# A nanobody against acetolactate synthase, edit by edit

The target was acetolactate synthase from Rhodobacterales.

Target sequence: MVPVPSGQHVELTEVLLDDTPGETWARFRFVAPQIARDGGDISYETAIADMDALCRGLILPYLEEYDLDPRRIVISLSDRDVPFGAADPDATQFFEAYRPNAADCIWEEF

Starting nanobody, numbered sequentially along the chain: QVQLQESGGGLVQAGGSLRLSCAASGHTSSIFVMGWFRQAPGKEREFVGAIWWSAAETSYADSVKDRFTISRDNAKNTVYLEMNNLKPEDTAVYYCAASKSPYNISDRPKDYDYWGQGTQVTVSS

Folding the sequences together gives this model.
Amino acid sequence: MVPVPSGQHVELTEVLLDDTPGETWARFRFVAPQIARDGGDISYETAIADMDALCRGLILPYLEEYDLDPRRIVISLSDRDVPFGAADPDATQFFEAYRPNAADCIWEEF
Amino acid sequence: QVQLQESGGGLVQAGGSLRLSCAASGHTSSIFVMGWFRQAPGKEREFVGAIWWSAAETSYADSVKDRFTISRDNAKNTVYLEMNNLKPEDTAVYYCAASKSPYNISDRPKDYDYWGQGTQVTVSS
Repeated sequence: MVPVPSGQHVELTEVLLDDTPGETWARFRFVAPQIARDGGDISYETAIADMDALCRGLILPYLEEYDLDPRRIVISLSDRDVPFGAADPDATQFFEAYRPNAADCIWEEF
Repeated sequence: QVQLQESGGGLVQAGGSLRLSCAASGHTSSIFVMGWFRQAPGKEREFVGAIWWSAAETSYADSVKDRFTISRDNAKNTVYLEMNNLKPEDTAVYYCAASKSPYNISDRPKDYDYWGQGTQVTVSS
């Protein structure tokens, strides 16, 4: 388990290589129960710092270890296990996308 | 305030294809999700699919899965609905919608804050 700035519990549940966009995106999916809108205490703004830390501290080393070179990294946090591609109006999910750059994760502004 | 403008609707034969576009303008930095809904005469507005704008994660209604694809062009603040293998049952007014909610992709119309005017798709047998 990689430490995150908020101290919340996060567990990596799935890593997907997704070529659907026409280039390879690496999707790292986590469960983080404390982001739940009901009963949780981690806001989206707080979770941004956690996702940045996961990208640098867990994901970049993972990509190097497995010799993966995606064009984008996508992090998802969900308060419960939501299958990739499902719509769940009761779940809380936060997403961020990054471009990997050697030792850093560059946030992608839309 | 965000404005949504659909285009690309029309008449198409069964088995054909059509591409809808939805251009967003205004304060678009507040948008997290873009979705497509449709409404046939006498029916309630139903979910077609949606995309989390920054992550390009998509979800689809079972009735259109494998036939419809949602994609985005963030440089133009535009989402697309590619519709393939169209059936007469797909005939409807198609609406683009956007949500300011950072929390999830939803299949419920009430969770979307902005709506376009709709574009008619008619699939003839």

Every structure and binding effect described here was predicted by computation, not measured.

Mutant 1. Under T58S+Y103F, predicted affinity for the target went down relative to the template, meaning the best design so far, here the starting nanobody. The edits removed a methyl group in the CDR2 loop and a hydroxyl in CDR3. Neither design could be placed reliably on the target, so contacts could not explain the loss. Both edits were dropped.

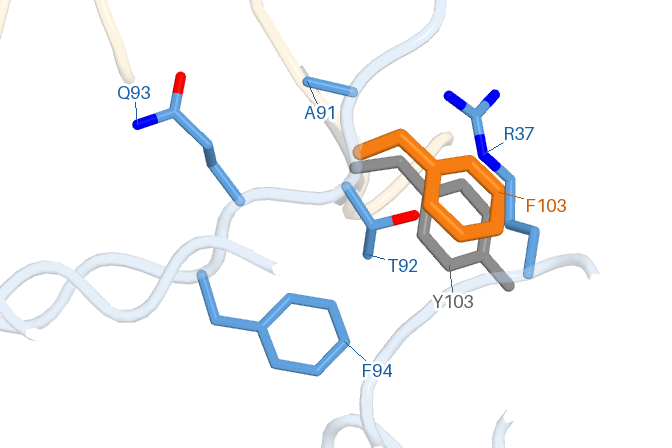
Y103F near target Arg37, Gln93 and Phe94, with the old side chain gray, the new one orange and target residues blue. Only one of the repeated predictions is pictured each time, with dashes for its possible hydrogen bonds; only those that persist from model to model count as bonds in the text.

Mutant 2. Carrying Y103D+S106A, the binder was predicted to attach less firmly. CDR3 traded an aromatic ring for a short acid and lost a serine hydroxyl. With the binding geometry still uncertain, neither change could be singled out, and the template stayed.

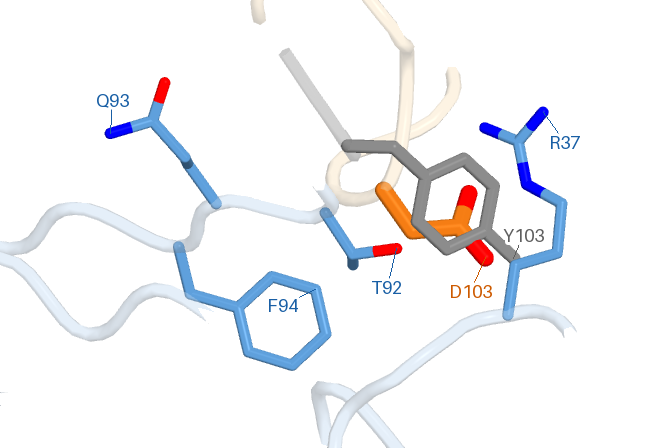
Y103D with target Arg37, Thr92, Gln93 and Phe94.

Mutant 3. For the S54T mutant, the computed strength of binding remained about the same. The new CDR2 threonine, one methyl larger than serine, rested against target Phe110. That contact brought no clear advantage, and the edit was not kept.

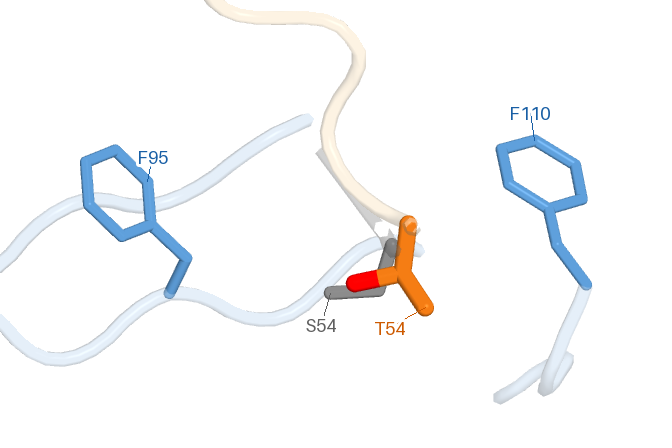
S54T with target Phe95 and Phe110.

Mutant 4. Applied to the template, I105W+D111W disfavored binding in the model. It put two bulky rings into CDR3 and removed a negative charge. No dependable arrangement of the complex emerged to explain the result, and the starting design remained the template.

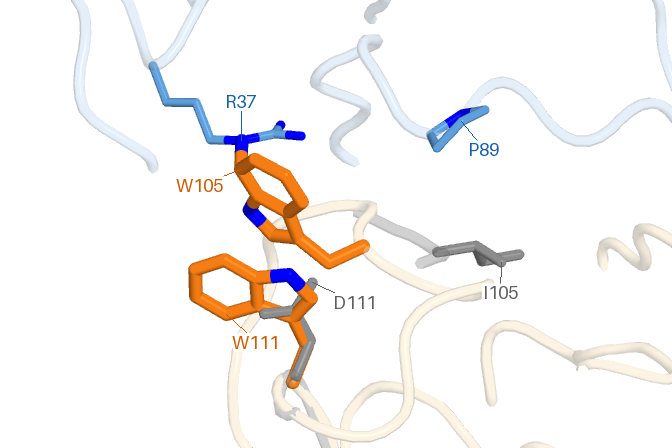
I105W+D111W near target Arg37 and Pro89, with the old binder superimposed on the new pose.

Mutant 5. Introduced into the template, W52E produced a predicted gain in binding. The binder now took up a defined position, with Glu52 of CDR2 against target Phe95. The glutamate showed no salt bridge, so the benefit may have come from removing a bulky ring and letting the loop settle against the target's strands. This mutant became the template.

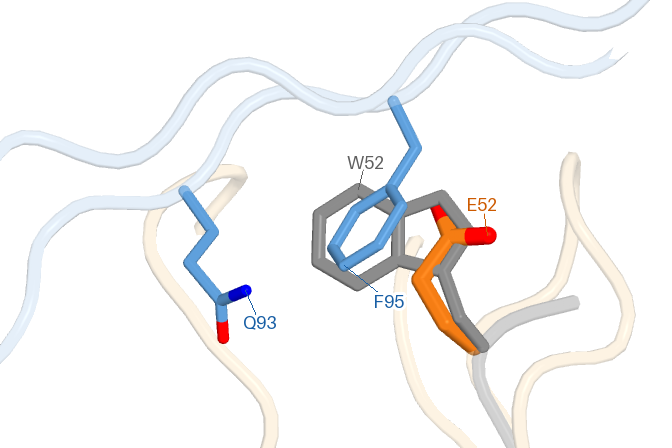
W52E with target Gln93 and Phe95.

Mutant 6. Under P102V+S106Y, modelled affinity fell. In the template's CDR3, Pro102 had no lasting target contact, while Ser106 lay against target Pro89. The mutant lost its defined position. Tyrosine may have been too large beside Pro89, or losing the binder's proline may have loosened the loop. Neither edit was kept.

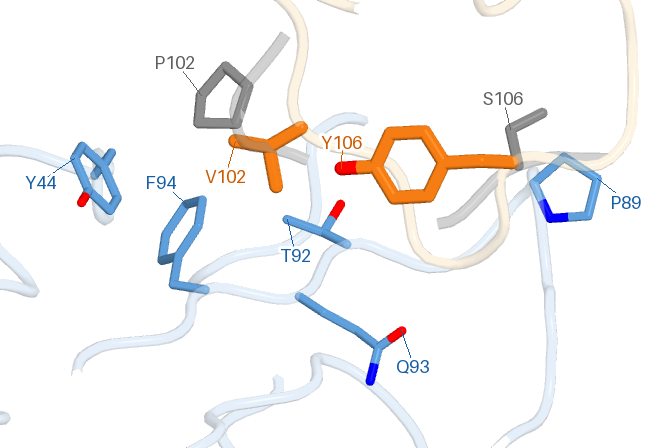
P102V+S106Y laid onto the earlier design's pose, near target Tyr44, Pro89 and Phe94.

Mutant 7. Carrying S59K+D111H, the binder was expected to attach far less firmly. Its CDR2 Ser59 had hydrogen-bonded to the backbone of target Gly85 and Ala87, whereas its Asp111 only grazed target Pro89. The mutant could not be placed with confidence and was discarded. A long lysine probably could not reproduce serine's close-range bonds, though the histidine may also have contributed.

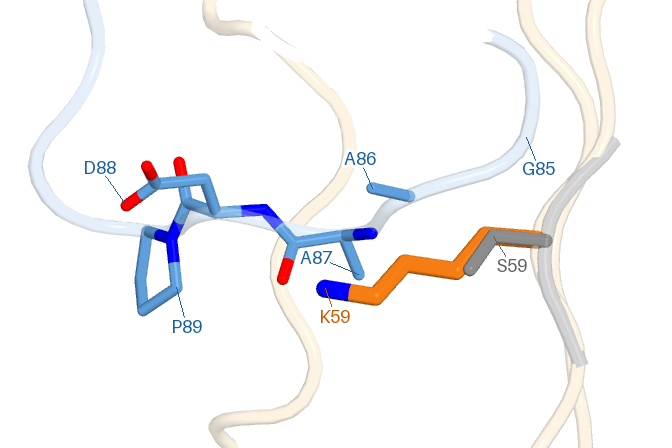
S59K laid onto the earlier design's pose, beside target Gly85 through Pro89.

Mutant 8. For P102T+N104R, the predicted strength of binding shrank sharply. Binder Asn104 in CDR3 had sat against target Pro89 and hydrogen-bonded to the backbone there and at Asp88. The mutant had no reliable binding geometry and was set aside. A compact amide plausibly suited this loop better than a long cation, but the loss of binder Pro102 confounded that reading.

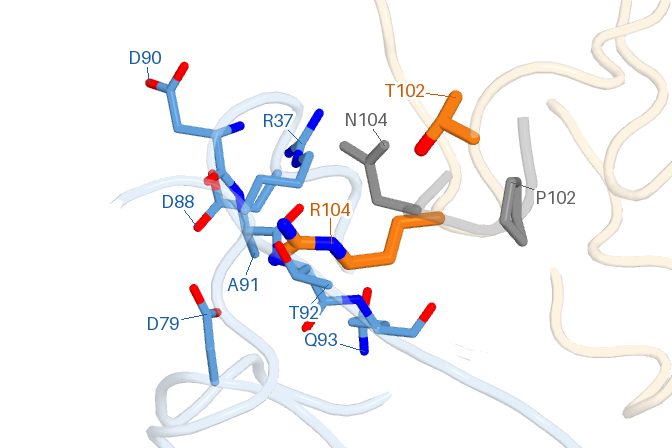
P102T+N104R laid onto the earlier design's pose, near target Arg37, Asp88 and Gln93.

Mutant 9. Applied to the template, S59N+P102G strongly disfavored modelled binding. The complex became uncertain. Asparagine can form hydrogen bonds, but its extra length may have spoiled those that binder Ser59 made to target Gly85 and Ala87. Glycine could also have made CDR3 too flexible. The template was unchanged.

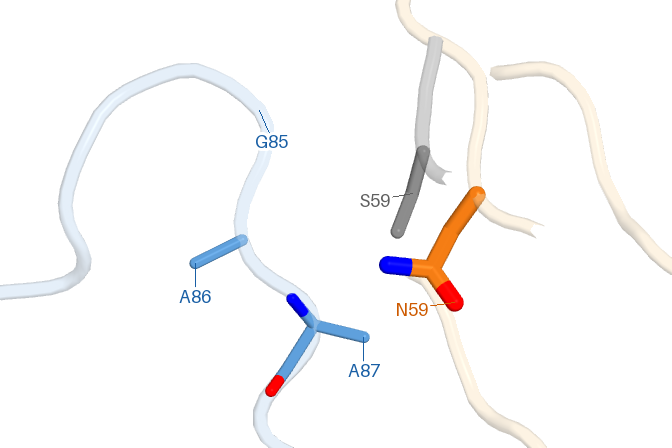
S59N with target Gly85, Ala86 and Ala87.

Mutant 10. Introduced into the template, A56E+E57Y produced a large predicted loss in binding. In CDR2, Ala56 had touched target Trp25, and Glu57 had formed a salt bridge with target Arg29 while lying against Phe84 and Phe95. The mutant found no convincing fit and was dropped. Shifting the acid by one position probably disrupted the charge pair, crowded the tryptophan, or both.

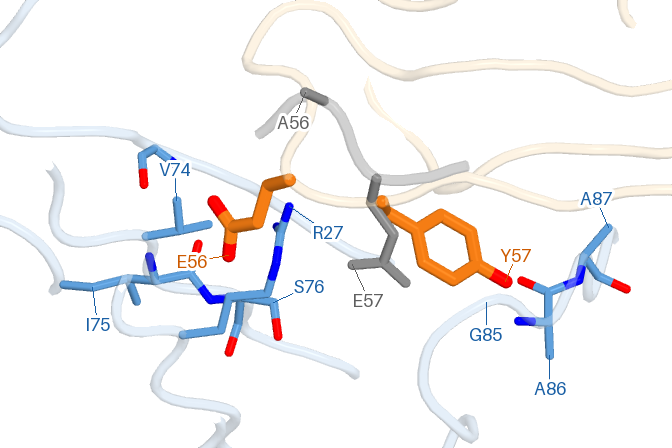
A56E+E57Y laid onto the earlier design's pose, near target Arg27, Val74, Gly85 and Glu96.

Mutant 11. Under F32R+S54T, predicted affinity went up. Binder Phe32 in CDR1 had lacked a stable partner, whereas Arg32 hydrogen-bonded to Tyr44 on a target helix. Binder Ser54 had only brushed target Phe95 and Ala97, while Thr54 packed against Phe95 and Glu96. Elsewhere, binder Tyr103 lost contact with target Phe94. The earlier neutral result for S54T hinted that the arginine mattered, but it came from a template without Glu52, so the credit remained unresolved. Both edits were carried forward.

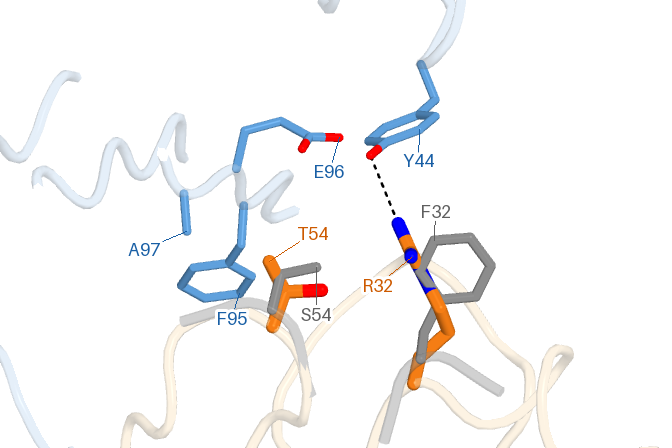
F32R+S54T with target Tyr44, Phe95, Glu96 and Ala97.

Mutant 12. Carrying N104K, the binder was predicted to attach less firmly. Lysine still touched target Pro89, but it lost asparagine's bonds to the target backbone and brought a positive charge close to target Arg37. Binder Glu57 and Ser59 also lost their hydrogen bonds to the target loop. New packing against target Ala86, Phe94 and Phe95 did not compensate. This isolated edit supported a preference for a short, neutral amide at binder position 104, and Asn104 was retained.

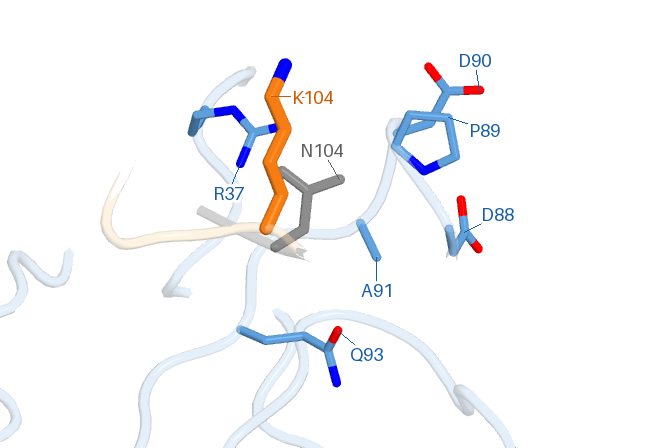
N104K with target Arg37, Asp88, Pro89 and Asp90.

Mutant 13. For the E52R mutant, the computed strength of binding shrank greatly. Where binder Glu52 had rested on target Phe95, arginine left no trustworthy model of the complex. Both tryptophan and arginine had now fared worse than glutamate here, suggesting limited room, a preference for negative charge, or both. The template kept Glu52.

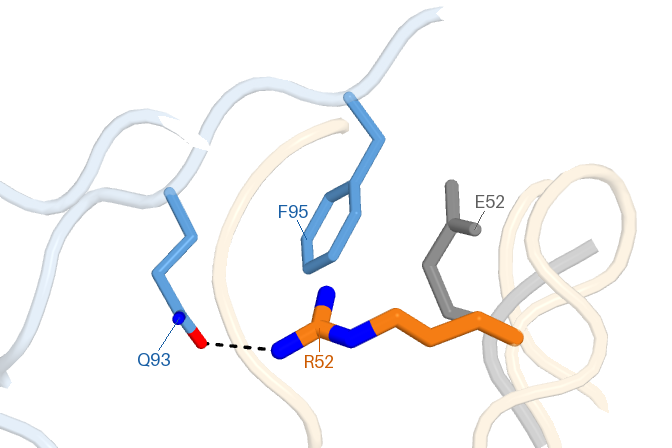
E52R with target Gln93 and Phe95.

Mutant 14. Applied to the template, S59D+D107S strongly disfavored predicted binding. Binder Asp59 touched target Ala87 without making serine's hydrogen bonds, and binder position 107 exchanged packing against Ala87 for a glancing contact with target Pro89. Binder Phe47, Glu57 and Tyr103 lost interactions with target Ala87, Gly85 and Gln93, respectively, although binder Asn104 gained a hold on Gln93. Such scattered changes suggested that the interface had shifted. The pair was dropped.

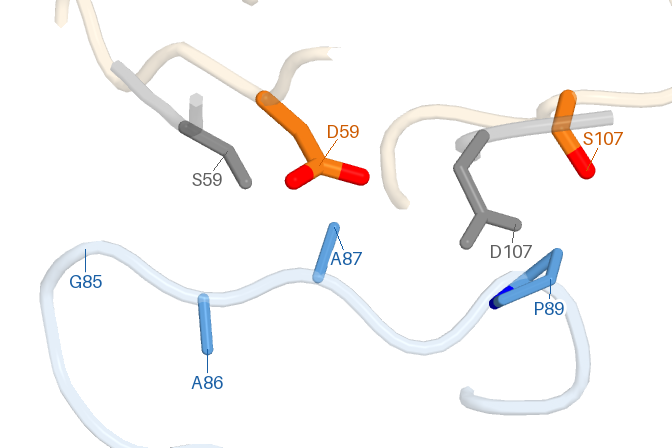
S59D+D107S with target Gly85, Ala86, Ala87 and Pro89.

Mutant 15. Introduced into the template, T58L+S59W produced a large loss in modelled binding. Binder Leu58, like the threonine before it, only skimmed the target loop. Binder Trp59 lay against target Ala87 but lacked serine's hydrogen bonds. Binder Phe47 lost its packing, and binder Glu57 and Ile105 lost their bonds to the backbone of target Gly85 and Asp88. The large ring may have pushed the loop away, a cost that new contacts from binder Tyr103 to target Thr92 and Phe94 did not repay. The template stayed.

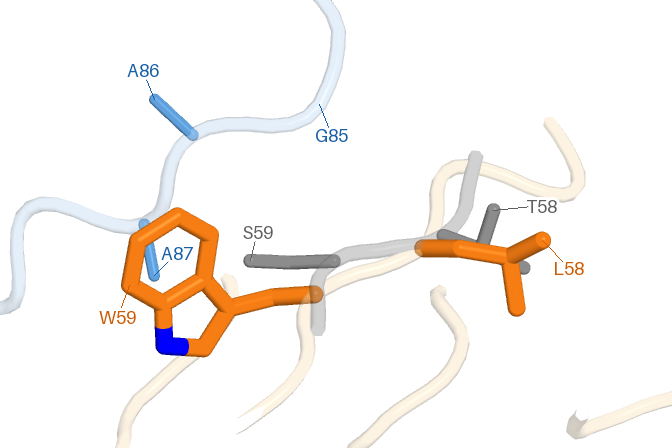
T58L+S59W with target Gly85, Ala86 and Ala87.

Mutant 16. Under T54R+P109E, computed affinity rose. Binder Thr54 had simply rested against target Phe95 and Glu96. Arg54 lay against target Phe95 and Trp107, formed a salt bridge with Glu96, and hydrogen-bonded to the backbone of Ala97 and Glu108. Binder Ile105 also gained contact with target Phe95. Binder position 109 had no persistent target contact before or after, so arginine's reach and charge were the likelier explanation, though neither edit was tested alone. This mutant became the template.

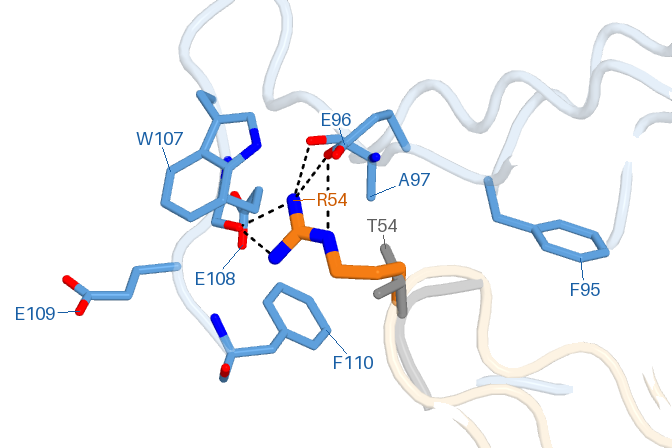
T54R with target Phe95, Glu96, Ala97, Trp107 and Glu108.

Mutant 17. Carrying D107L, the binder was expected to attach less firmly. Its CDR3 Asp107 had sat against target Ala87, but leucine, although more hydrophobic, held no steady contact. Binder Glu57 and Ser59 also lost their bonds to target Gly85, and binder Arg54 came away from target Phe95. The aspartate may have helped seat the target loop against the binder. The edit was not kept.

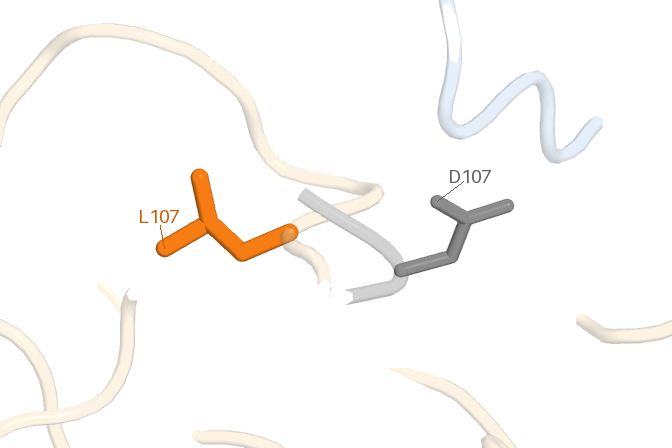
D107L with the old binder superimposed on the new pose and no target residue near enough to draw.

The best design was mutant 16, which carried F32R+W52E+S54R+P109E relative to the start. It was predicted to bind far better than the starting nanobody, with moderate confidence in the modelled interface.

Final sequence: QVQLQESGGGLVQAGGSLRLSCAASGHTSSIRVMGWFRQAPGKEREFVGAIEWRAAETSYADSVKDRFTISRDNAKNTVYLEMNNLKPEDTAVYYCAASKSPYNISDREKDYDYWGQGTQVTVSS

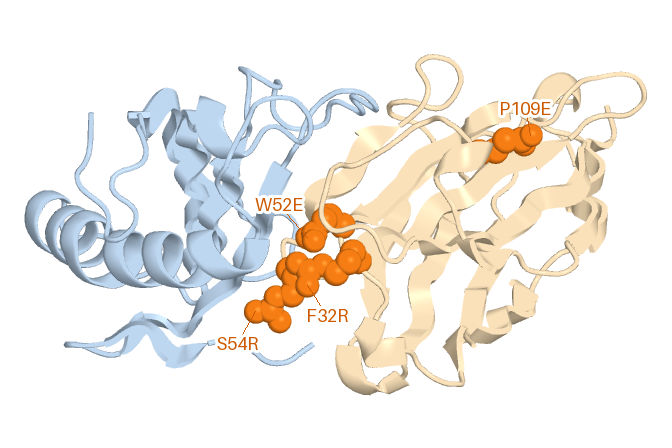
The whole final complex, with the target pale blue, the binder pale orange and side chains that differ from the start as orange spheres.

The predictions favored a binder whose CDR2 covered target Phe95 and matched the charges around it. On the binder, that meant glutamate rather than a larger residue at 52 and a long, positive arginine at 54 to reach target Glu96. The best design also kept a small Ala56 against target Trp25 and an acidic Glu57 opposite target Arg29. From CDR1, Arg32 added a hydrogen bond to target Tyr44.

They also favored compact polar side chains along the target loop from Gly85 to Pro89: binder Ser59 and Asn104 to bond with its backbone, and Ser106 and Asp107 to lie against it. Binder Tyr103 and Ile105 supplied main-chain hydrogen bonds to target Gln93 and Asp88. Binder Arg108 paired with target Asp90, and framework residues touched target Ala87 and Phe110, though these positions were never varied.

The clearest things to avoid in the binder, each predicted from a single edit, were tryptophan or arginine at 52, lysine at 104 and leucine at 107. Every replacement of Ser59 also fared far worse, although always alongside a second edit. Overall, the predictions favored preserving hydrogen bonds to the target loop's backbone over trading them for extra packing.